# Mutants of a minibinder designed against FliE

The target was the flagellar hook-basal body complex protein FliE from Vibrionaceae.

Target sequence: MSNSHMLAEMALMKRGASHAPLHANTPSEKFSDLFIDALKNTNAIQSQASDLTRRFVSGESGISAADVMRMNHKSEISMEATKQVRNKLLEQYKEILNTQL

Starting binder, the initial reference: MSPERRRRFREIQIFLIALELFVEAGDGLPDGPEEKAEFREVFEAVYERLDRRPGGEDLTEEEIAEELREELRAVRRARR

Computed backbone of the complex, before any changes:
């Protein structure tokens, strides 16, 4: 396996983030777009949870332990949903590979 | 599915799980040259090891994630 193959997959990641109109019809580009969007959403929620935790620990008023726990739980749920997106897209990719004759 | 297509599927599977690992670890998506180099090192080491190992095609997604976690820890220990 070559470094150029991995860089091509990372380029697919970037295209998903940009939402640029592309003429690519390959399954890997489609899966990369959907998966990267889910990952970005999870990453944003994790950043929010981390920020809220820091503010709570520093004693900022208006933030309860329950608020922190709720945001961290939301982060957990978001990652599970991202993994479900990954699995569904991998199953679709496998089906496409099995039907290419 | 041809052996080549199966290998391609496994490579993509490992790649996506590796991205999830970096987000779960609190690092976010690899976006700088150092982060991308670290990601590449971890991904390539695990993929090549599993591609060569008998039974590597049969690992579950959780087993793949554990291989990646172990490799990330090893890479970070070596850099300290």
């Amino acid at each position: 396996m070559s470094n150029s193959h991995m860089l091509a997959e990372m380029a697919l990641m970037k295209r998903g983030a940009s939402h640029a109109p592309l003429h690519a019809n390959t399954p890997s580009e489609k899966f990369s777009d959907l998966f990267i969007d889910a990952l970005k959403n999870t990453n944003a929620i994790q950043s929010q949870a981390s920020d809220l935790t820091r503010r709570f620990v520093s004693g900022e008023s208006g933030i309860s332990a329950a608020d922190v726990m709720r945001m961290n739980h939301k982060s957990e749920i978001s990652m599970e949903a991202t993994k479900q997106v990954r699995n569904k897209l991998l199953e679709q990719y496998k089906e496409i590979l099995n039907t290419q004759l | 599915m041809s052996p080549e297509r199966r290998r391609r599927f496994r490579e993509i599977q490992i790649f996506l799980i590796a991205l999830e690992l970096f987000v779960e670890a609190g690092d976010g998506l690899p976006d700088g040259p150092e982060e991308k180099a670290e990601f590449r090192e971890v991904f390539e080491a695990v993929y090549e090891r599993l591609d060569r190992r008998p039974g590597g095609e049969d690992l579950t997604e959780e087993e793949i994630a554990e291989e990646l976690r172990e490799e990330l820890r090893a890479v970070r220990r070596a850099r300290r």

None of these binders was made or assayed; all structures and binding effects are computed predictions.

## E24→A, L29→Y, K36→H

With E24→A, L29→Y and K36→H, the binder was predicted to bind far worse than the reference. Alanine gave up binder E24's salt bridge to target K83 and only grazed target M79. Binder Y29 kept contact with target K40, exchanged L39 for I36 and hydrogen-bonded to the M13 backbone, while binder H36 reached target K14. These gains apparently did not offset the losses.

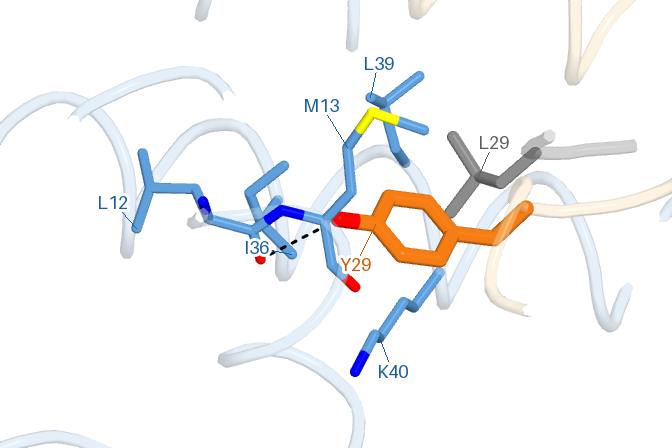
Binder L29→Y near target M13, I36, L39 and K40, with the old side chain gray, the new one orange and target residues blue. In every panel, a dashed line is a polar contact in that particular model; a bond that most other predictions lack is treated as absent in the text.

## F9→A, E20→L, E41→R, Y47→I

Given F9→A, E20→L, E41→R and Y47→I, the mutant was expected to fall far short of the reference. It had no reliable pose, leaving only the old contacts to interpret. On the binder's first helix, F9 had packed against target L90 and K94, and E20 had touched target F35 and formed a salt bridge with R86. Alanine lacks the ring and leucine the charge, so either could have contributed.

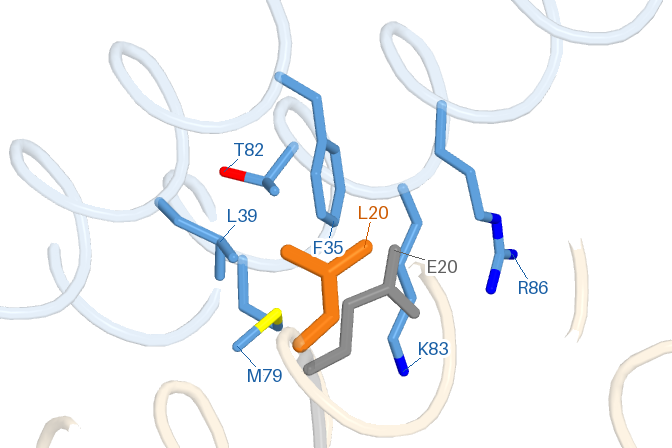
Binder E20→L, laid onto the reference pose, near target F35 and R86.

## R5→N, F15→Y, E20→K, Y47→N

Predicted binding after R5→N, F15→Y, E20→K and Y47→N was greatly reduced, and the placement was uncertain. Lysine at binder position 20 would face target R86 with a like charge. Asparagine may also have been too short to reproduce binder R5's hydrogen bond to the target L97 backbone.

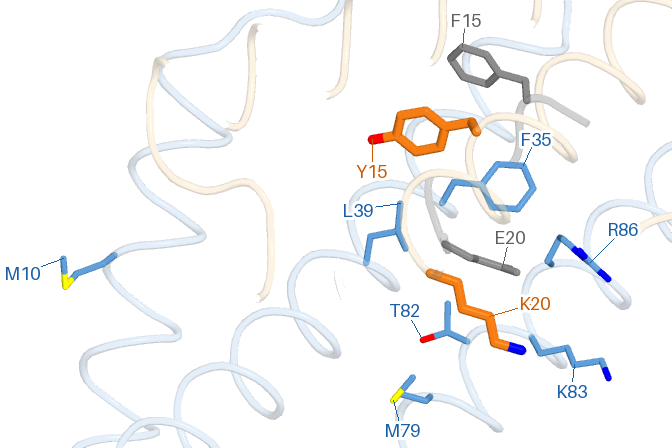
Binder F15→Y and E20→K near target M10, F35 and R86.

## E11→L, F15→M, E61→Q

When E11→L, F15→M and E61→Q were made, modelled binding was far worse, with no dependable complex. Binder E11 and F15 had rested on the target's N-terminal segment, at H5 and at E9, M10 and M13 respectively. Binder E61, on the third helix, had paired with target R86, a salt bridge that neutral glutamine cannot form. The effects could not be separated.

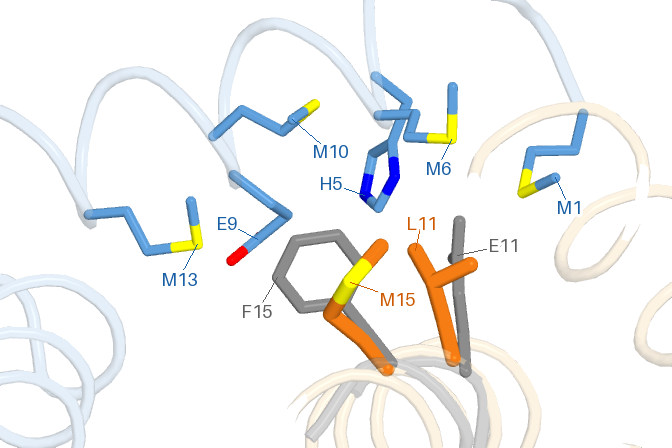
Binder F15→M and E11→L, laid onto the reference pose, near target H5, E9, M10 and M13.

## E11→F, Q13→E, I17→Q

Given E11→F, Q13→E and I17→Q, the mutant was expected to bind much more weakly than the reference. Binder Q13 had packed on target L90, and binder I17 on target R86; both became more polar, while a bulky ring replaced the glutamate beside target H5. Without a credible pose, the cause remained open.

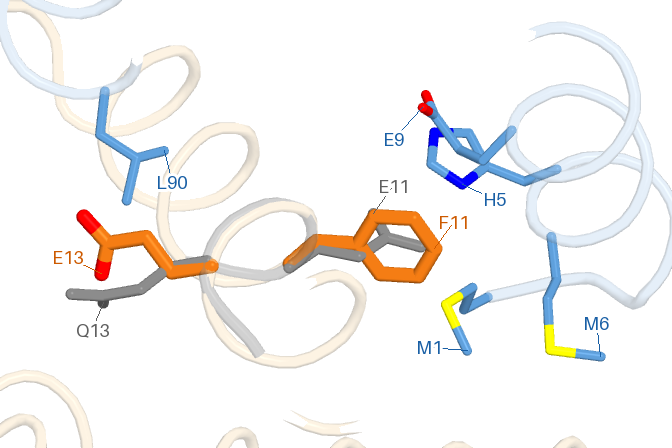
Binder E11→F and Q13→E, laid onto the reference pose, near target H5 and L90.

## E11→D, E20→Y, E24→M

Computed binding after E11→D, E20→Y and E24→M dropped sharply, and no pose was well supported. Binder E20 and E24, one helical turn apart, had paired with target R86 and K83. Removing both carboxylates probably left this basic patch poorly complemented.

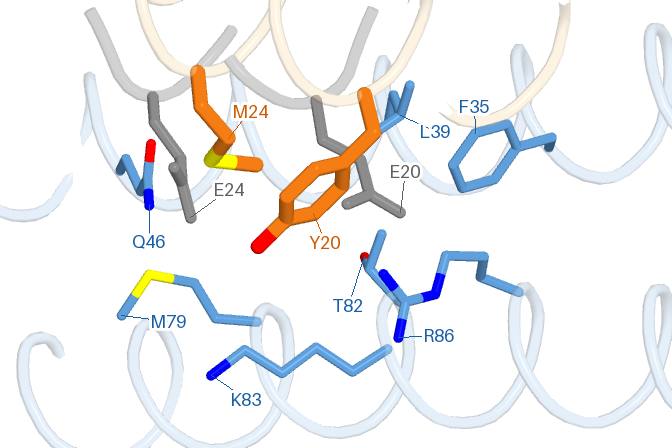
Binder E20→Y and E24→M near target F35, M79, K83 and R86.

## F9→D, Q13→T, L19→V, R40→K

With F9→D, Q13→T, L19→V and R40→K, the binder was predicted to bind far worse and could not be placed reliably. Aspartate put a charge where binder F9 had covered target L90. Valine shortened binder L19, which had lain against target F35 and L39. Both changes plausibly eroded hydrophobic packing.

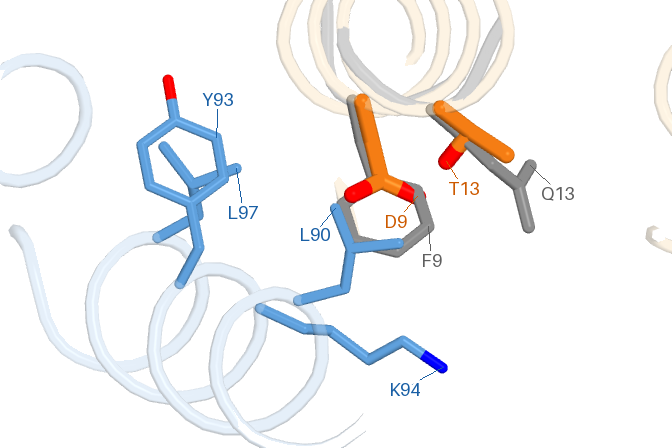
Binder F9→D and Q13→T, laid onto the reference pose, near target L90 and K94.

## E11→L, L16→I, L29→D, E44→R

Given E11→L, L16→I, L29→D and E44→R, expected binding fell far below the reference, with the pose unresolved. Binder L16 had sat among target F35, R86 and L90, where a β-branched isomer might fit differently. Binder L29, in a loop, had packed on target L39 and K40, and aspartate offers little nonpolar surface for that role.

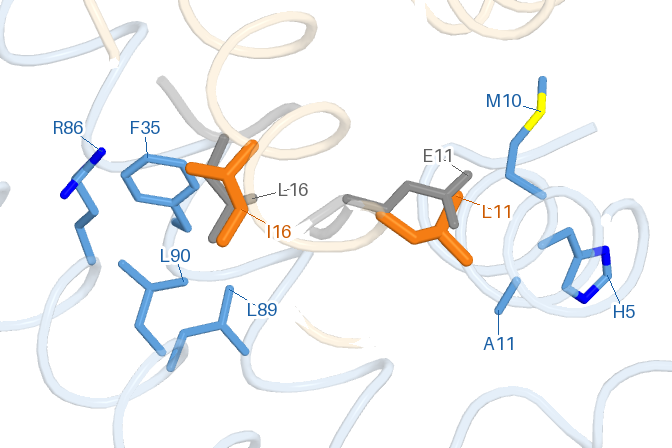
Binder L16→I and E11→L near target H5, F35, R86 and L90.

## R5→E, E11→R, E61→D, A78→E

Predicted binding after R5→E, E11→R, E61→D and A78→E was much reduced, without a trustworthy structure. Glutamate could not donate the side-chain hydrogen bond that binder R5 had offered the target L97 backbone, one possible cause. Aspartate kept the charge at binder position 61 but shortened its reach toward target R86.

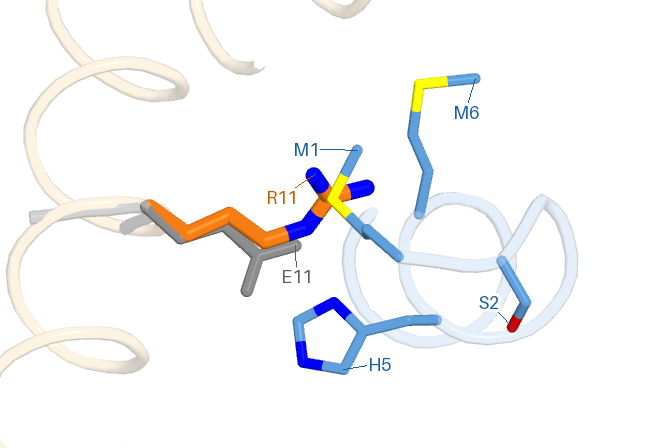
Binder E11→R, laid onto the reference pose, near target M1, H5 and M6.

## E20→V, R40→K, E44→M, Y47→Q

When E20→V, R40→K, E44→M and Y47→Q were made, the mutant was predicted to bind far worse, and its position was undefined. Binder R40 and Y47, on the second helix, had touched target M6 and M1. Valine again removed the binder E20 carboxylate, adding to the suspicion that its pairing with target R86 mattered.

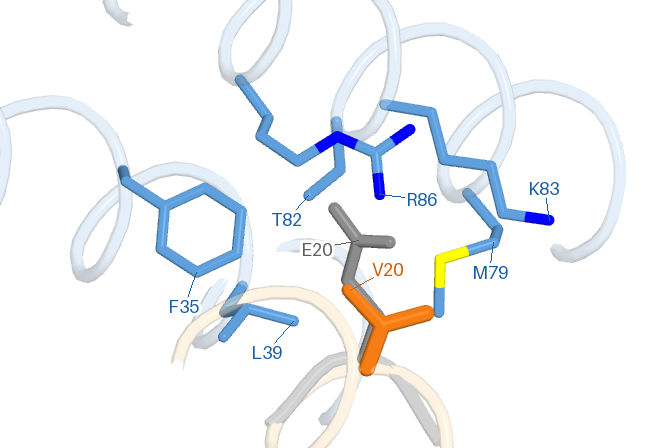
Binder E20→V, laid onto the reference pose, near target F35 and R86.

## E11→R, L16→R, E61→D

Given E11→R, L16→R and E61→D, the mutant was expected to trail the reference by a wide margin. No convincing complex emerged. Arginine at binder position 16 would bring a positive charge between hydrophobic target F35 and L90 and next to target R86, a likely mismatch.

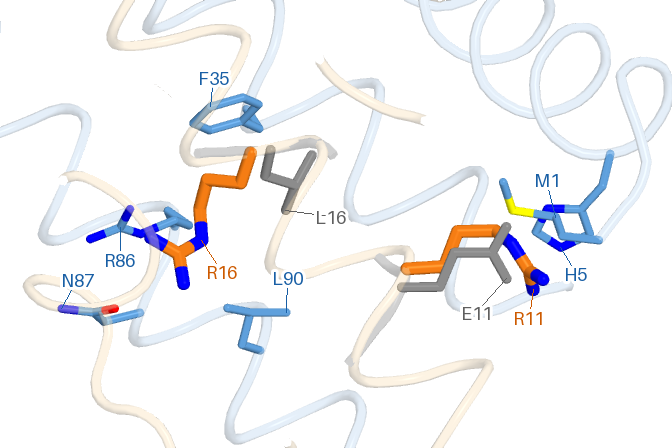
Binder E11→R and L16→R, laid onto the reference pose, near target H5, F35, R86 and L90.

## L29→Y, R40→K, E44→D

Modelled binding after L29→Y, R40→K and E44→D was greatly reduced, with no settled pose. The last two mutations preserved charge at binder positions near target M6 and N3. Tyrosine at binder position 29 had now appeared in two poor mutants, suggesting that its ring suited target L39 and K40 less well than leucine.

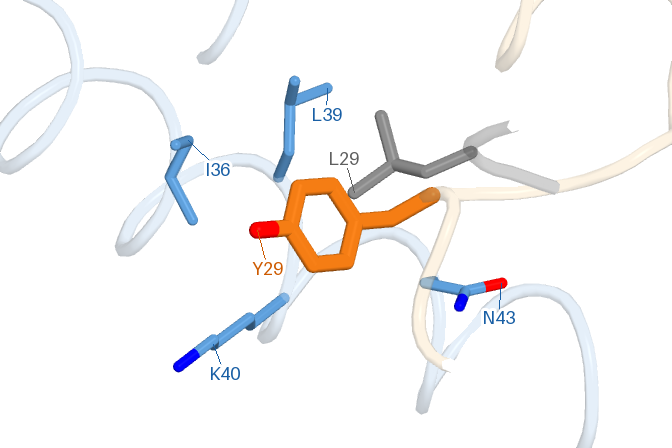
Binder L29→Y near target I36, L39, K40 and N43.

## F9→L, E11→G, L29→M, R40→K

With F9→L, E11→G, L29→M and R40→K, the binder was predicted to bind far worse, and its placement was unreliable. Leucine offered less surface than binder F9 to target L90 and K94, and glycine may have destabilized the binder's first helix. The old contacts singled out no one mutation.

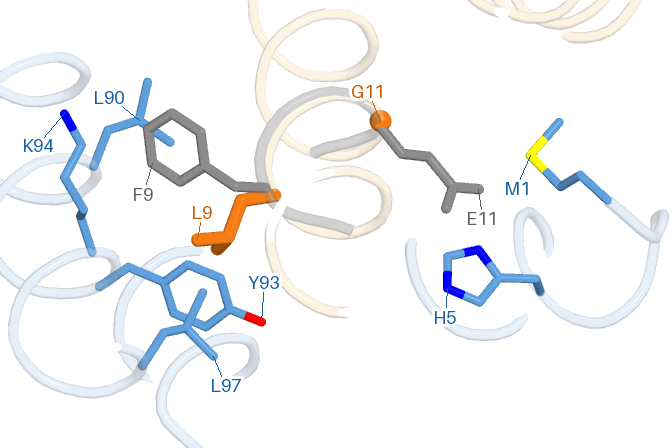
Binder F9→L and E11→G, laid onto the reference pose, near target H5, L90 and K94.

## F9→L, Q13→E, G28→F, K36→E

Given F9→L, Q13→E, G28→F and K36→E, the mutant was expected to fall well below the reference, and no pose was dependable. The ring of binder F9 was again removed from target L90. Binder G28 had only brushed target N43, but replacing a loop glycine with phenylalanine could have distorted the backbone beside binder L29.

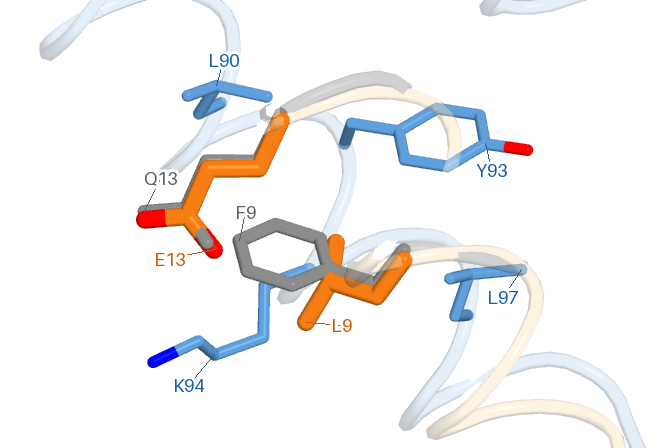
Binder F9→L and Q13→E, laid onto the reference pose, near target L90 and K94.

## I12→F, F15→R, L29→I

Predicted binding after I12→F, F15→R and L29→I improved, and this mutant became the reference. Binder I12 had touched only target Y93, whereas F12 also reached S28, F31, S32 and L90, spanning two target helices. Binder R15 gave up the phenylalanine's contacts with target E9, M10 and M13 and only skimmed S32. Binder I29 retained target L39 and K40, and the pose shifted, bringing binder L19 onto target I36. The broader aromatic packing was a plausible source of the gain, although it was not tested alone.

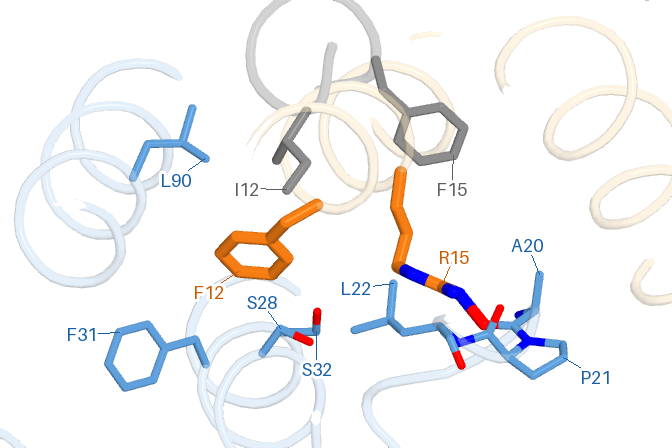
Binder I12→F and F15→R near target S28, F31, S32 and L90.

## E20→A, K36→E, F43→R

When E20→A, K36→E and F43→R were made, predicted binding was far worse than for the new reference. Binder A20 lost the salt bridge to target R86 and scarcely touched F35. The pose moved, breaking contacts from binder R5, V23 and E24 to target L97, M79 and K83, respectively. Binder positions 36 and 43 had no stable target contact before or after, which pointed toward E20→A, though an effect on the binder's fold remained possible.

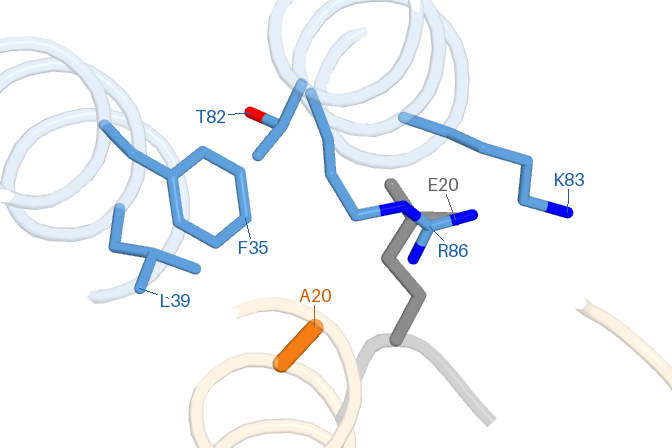
Binder E20→A near target F35, L39 and R86.

## E11→R, F22→Y, D31→E, E61→S

Given E11→R, F22→Y, D31→E and E61→S, the mutant was expected to surpass the reference, and it was carried forward. Only binder position 61 touched the target steadily: serine replaced the salt bridge and packing against target R86 with a hydrogen bond, so a charge appeared dispensable there. Binder R5 gained a hydrogen bond to the target L101 backbone, and binder F9 extended onto target Y93 and L97, while binder L16 left target L90. These indirect changes could not be traced to one mutation.

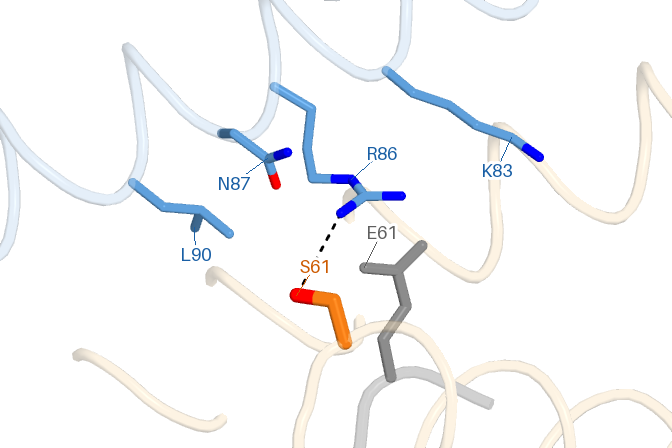
Binder E61→S near target K83, R86, N87 and L90.

## Q13→E, F43→S, R80→A

Predicted binding after Q13→E, F43→S and R80→A was essentially unchanged, and the reference was retained. Binder E13 packed on target L90 as the similarly shaped glutamine had, and the other two sites stayed out of steady contact. Gains, including a salt bridge from binder R15 to target E9, apparently balanced losses such as binder R5's hydrogen bond to target L101. Glutamate was thus tolerated here, despite appearing in earlier poor mutants.

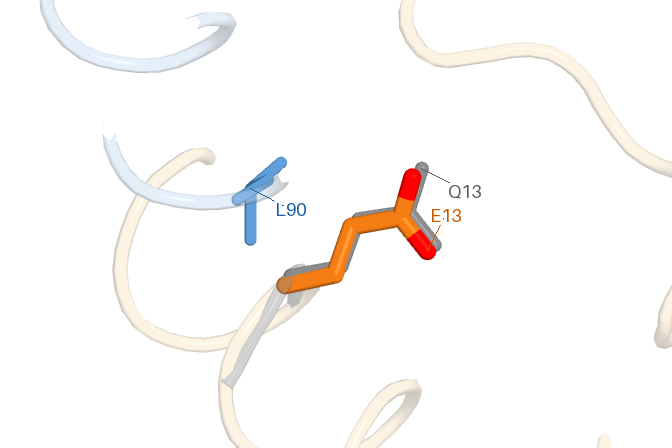
Binder Q13→E near target L90, with the old binder laid onto the new pose.

## F12→L, L16→V, E24→I

With F12→L, L16→V and E24→I, the binder was predicted to bind worse, and the reference stood. Binder L12 kept target L90 and Y93 and gained M13, but lost S28, F31 and S32. Binder V16 still met target F35 and R86 and added L90. Binder I24 kept its packing on target M79 and its backbone hydrogen bond to Q46, but could not pair with K83. Losing the ring and the salt bridge offered the likeliest explanation.

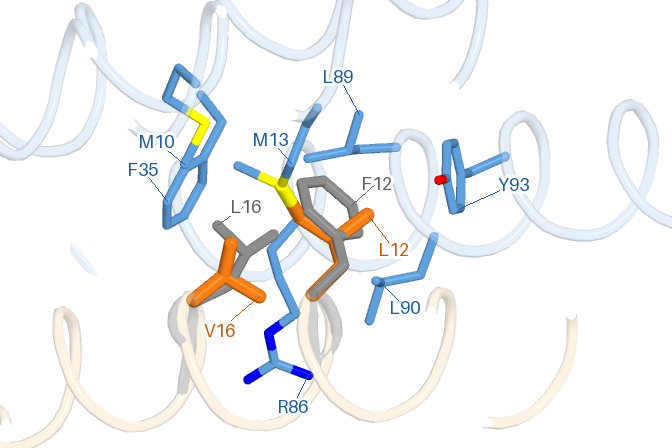
Binder F12→L and L16→V near target F35, R86, L90 and Y93, with the old binder laid onto the new pose.

## Final design and interface preferences

The best design combined I12→F, F15→R and L29→I with E11→R, F22→Y, D31→E and E61→S. It was predicted to bind far better than the starting binder, with a confidently modelled interface.

Final sequence: MSPERRRRFRRFQIRLIALELYVEAGDGIPEGPEEKAEFREVFEAVYERLDRRPGGEDLTSEEIAEELREELRAVRRARR

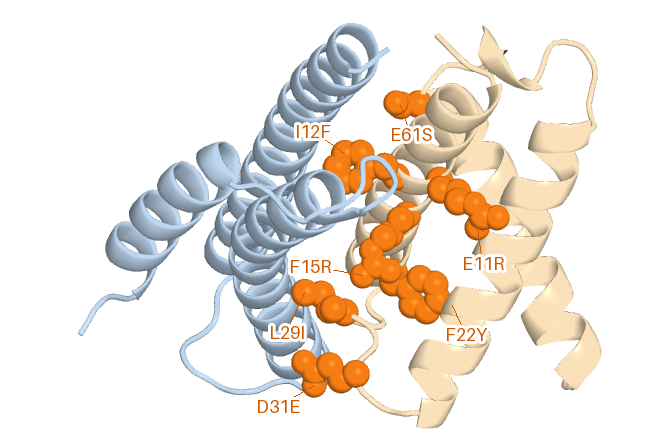
The final complex, with the target pale blue, the binder pale orange and side chains that differ from the start as orange spheres.

Because mutations always came in groups, preferences at single positions were inferred. The predictions favored an interface carried mainly by the binder's first helix, with aromatic F9 against target L90, Y93, K94 and L97, and aromatic F12 spanning from target F31 to Y93. They favored aliphatic residues along the adjoining surface: binder L16 and L19 on target F35, binder V23 on target L39 and M79, and leucine or isoleucine at binder position 29 on target L39 and K40.

The favored polar contacts were binder E20 and E24 opposite target R86 and K83, and binder R5 hydrogen-bonded to the target's C-terminal backbone. Serine sufficed at binder position 61, and steady contact with the target's N-terminal segment was not required. The predictions argued against removing the E20 or E24 carboxylate, shrinking the rings at binder positions 9 and 12, or placing charge at binder positions 9, 16 and 29.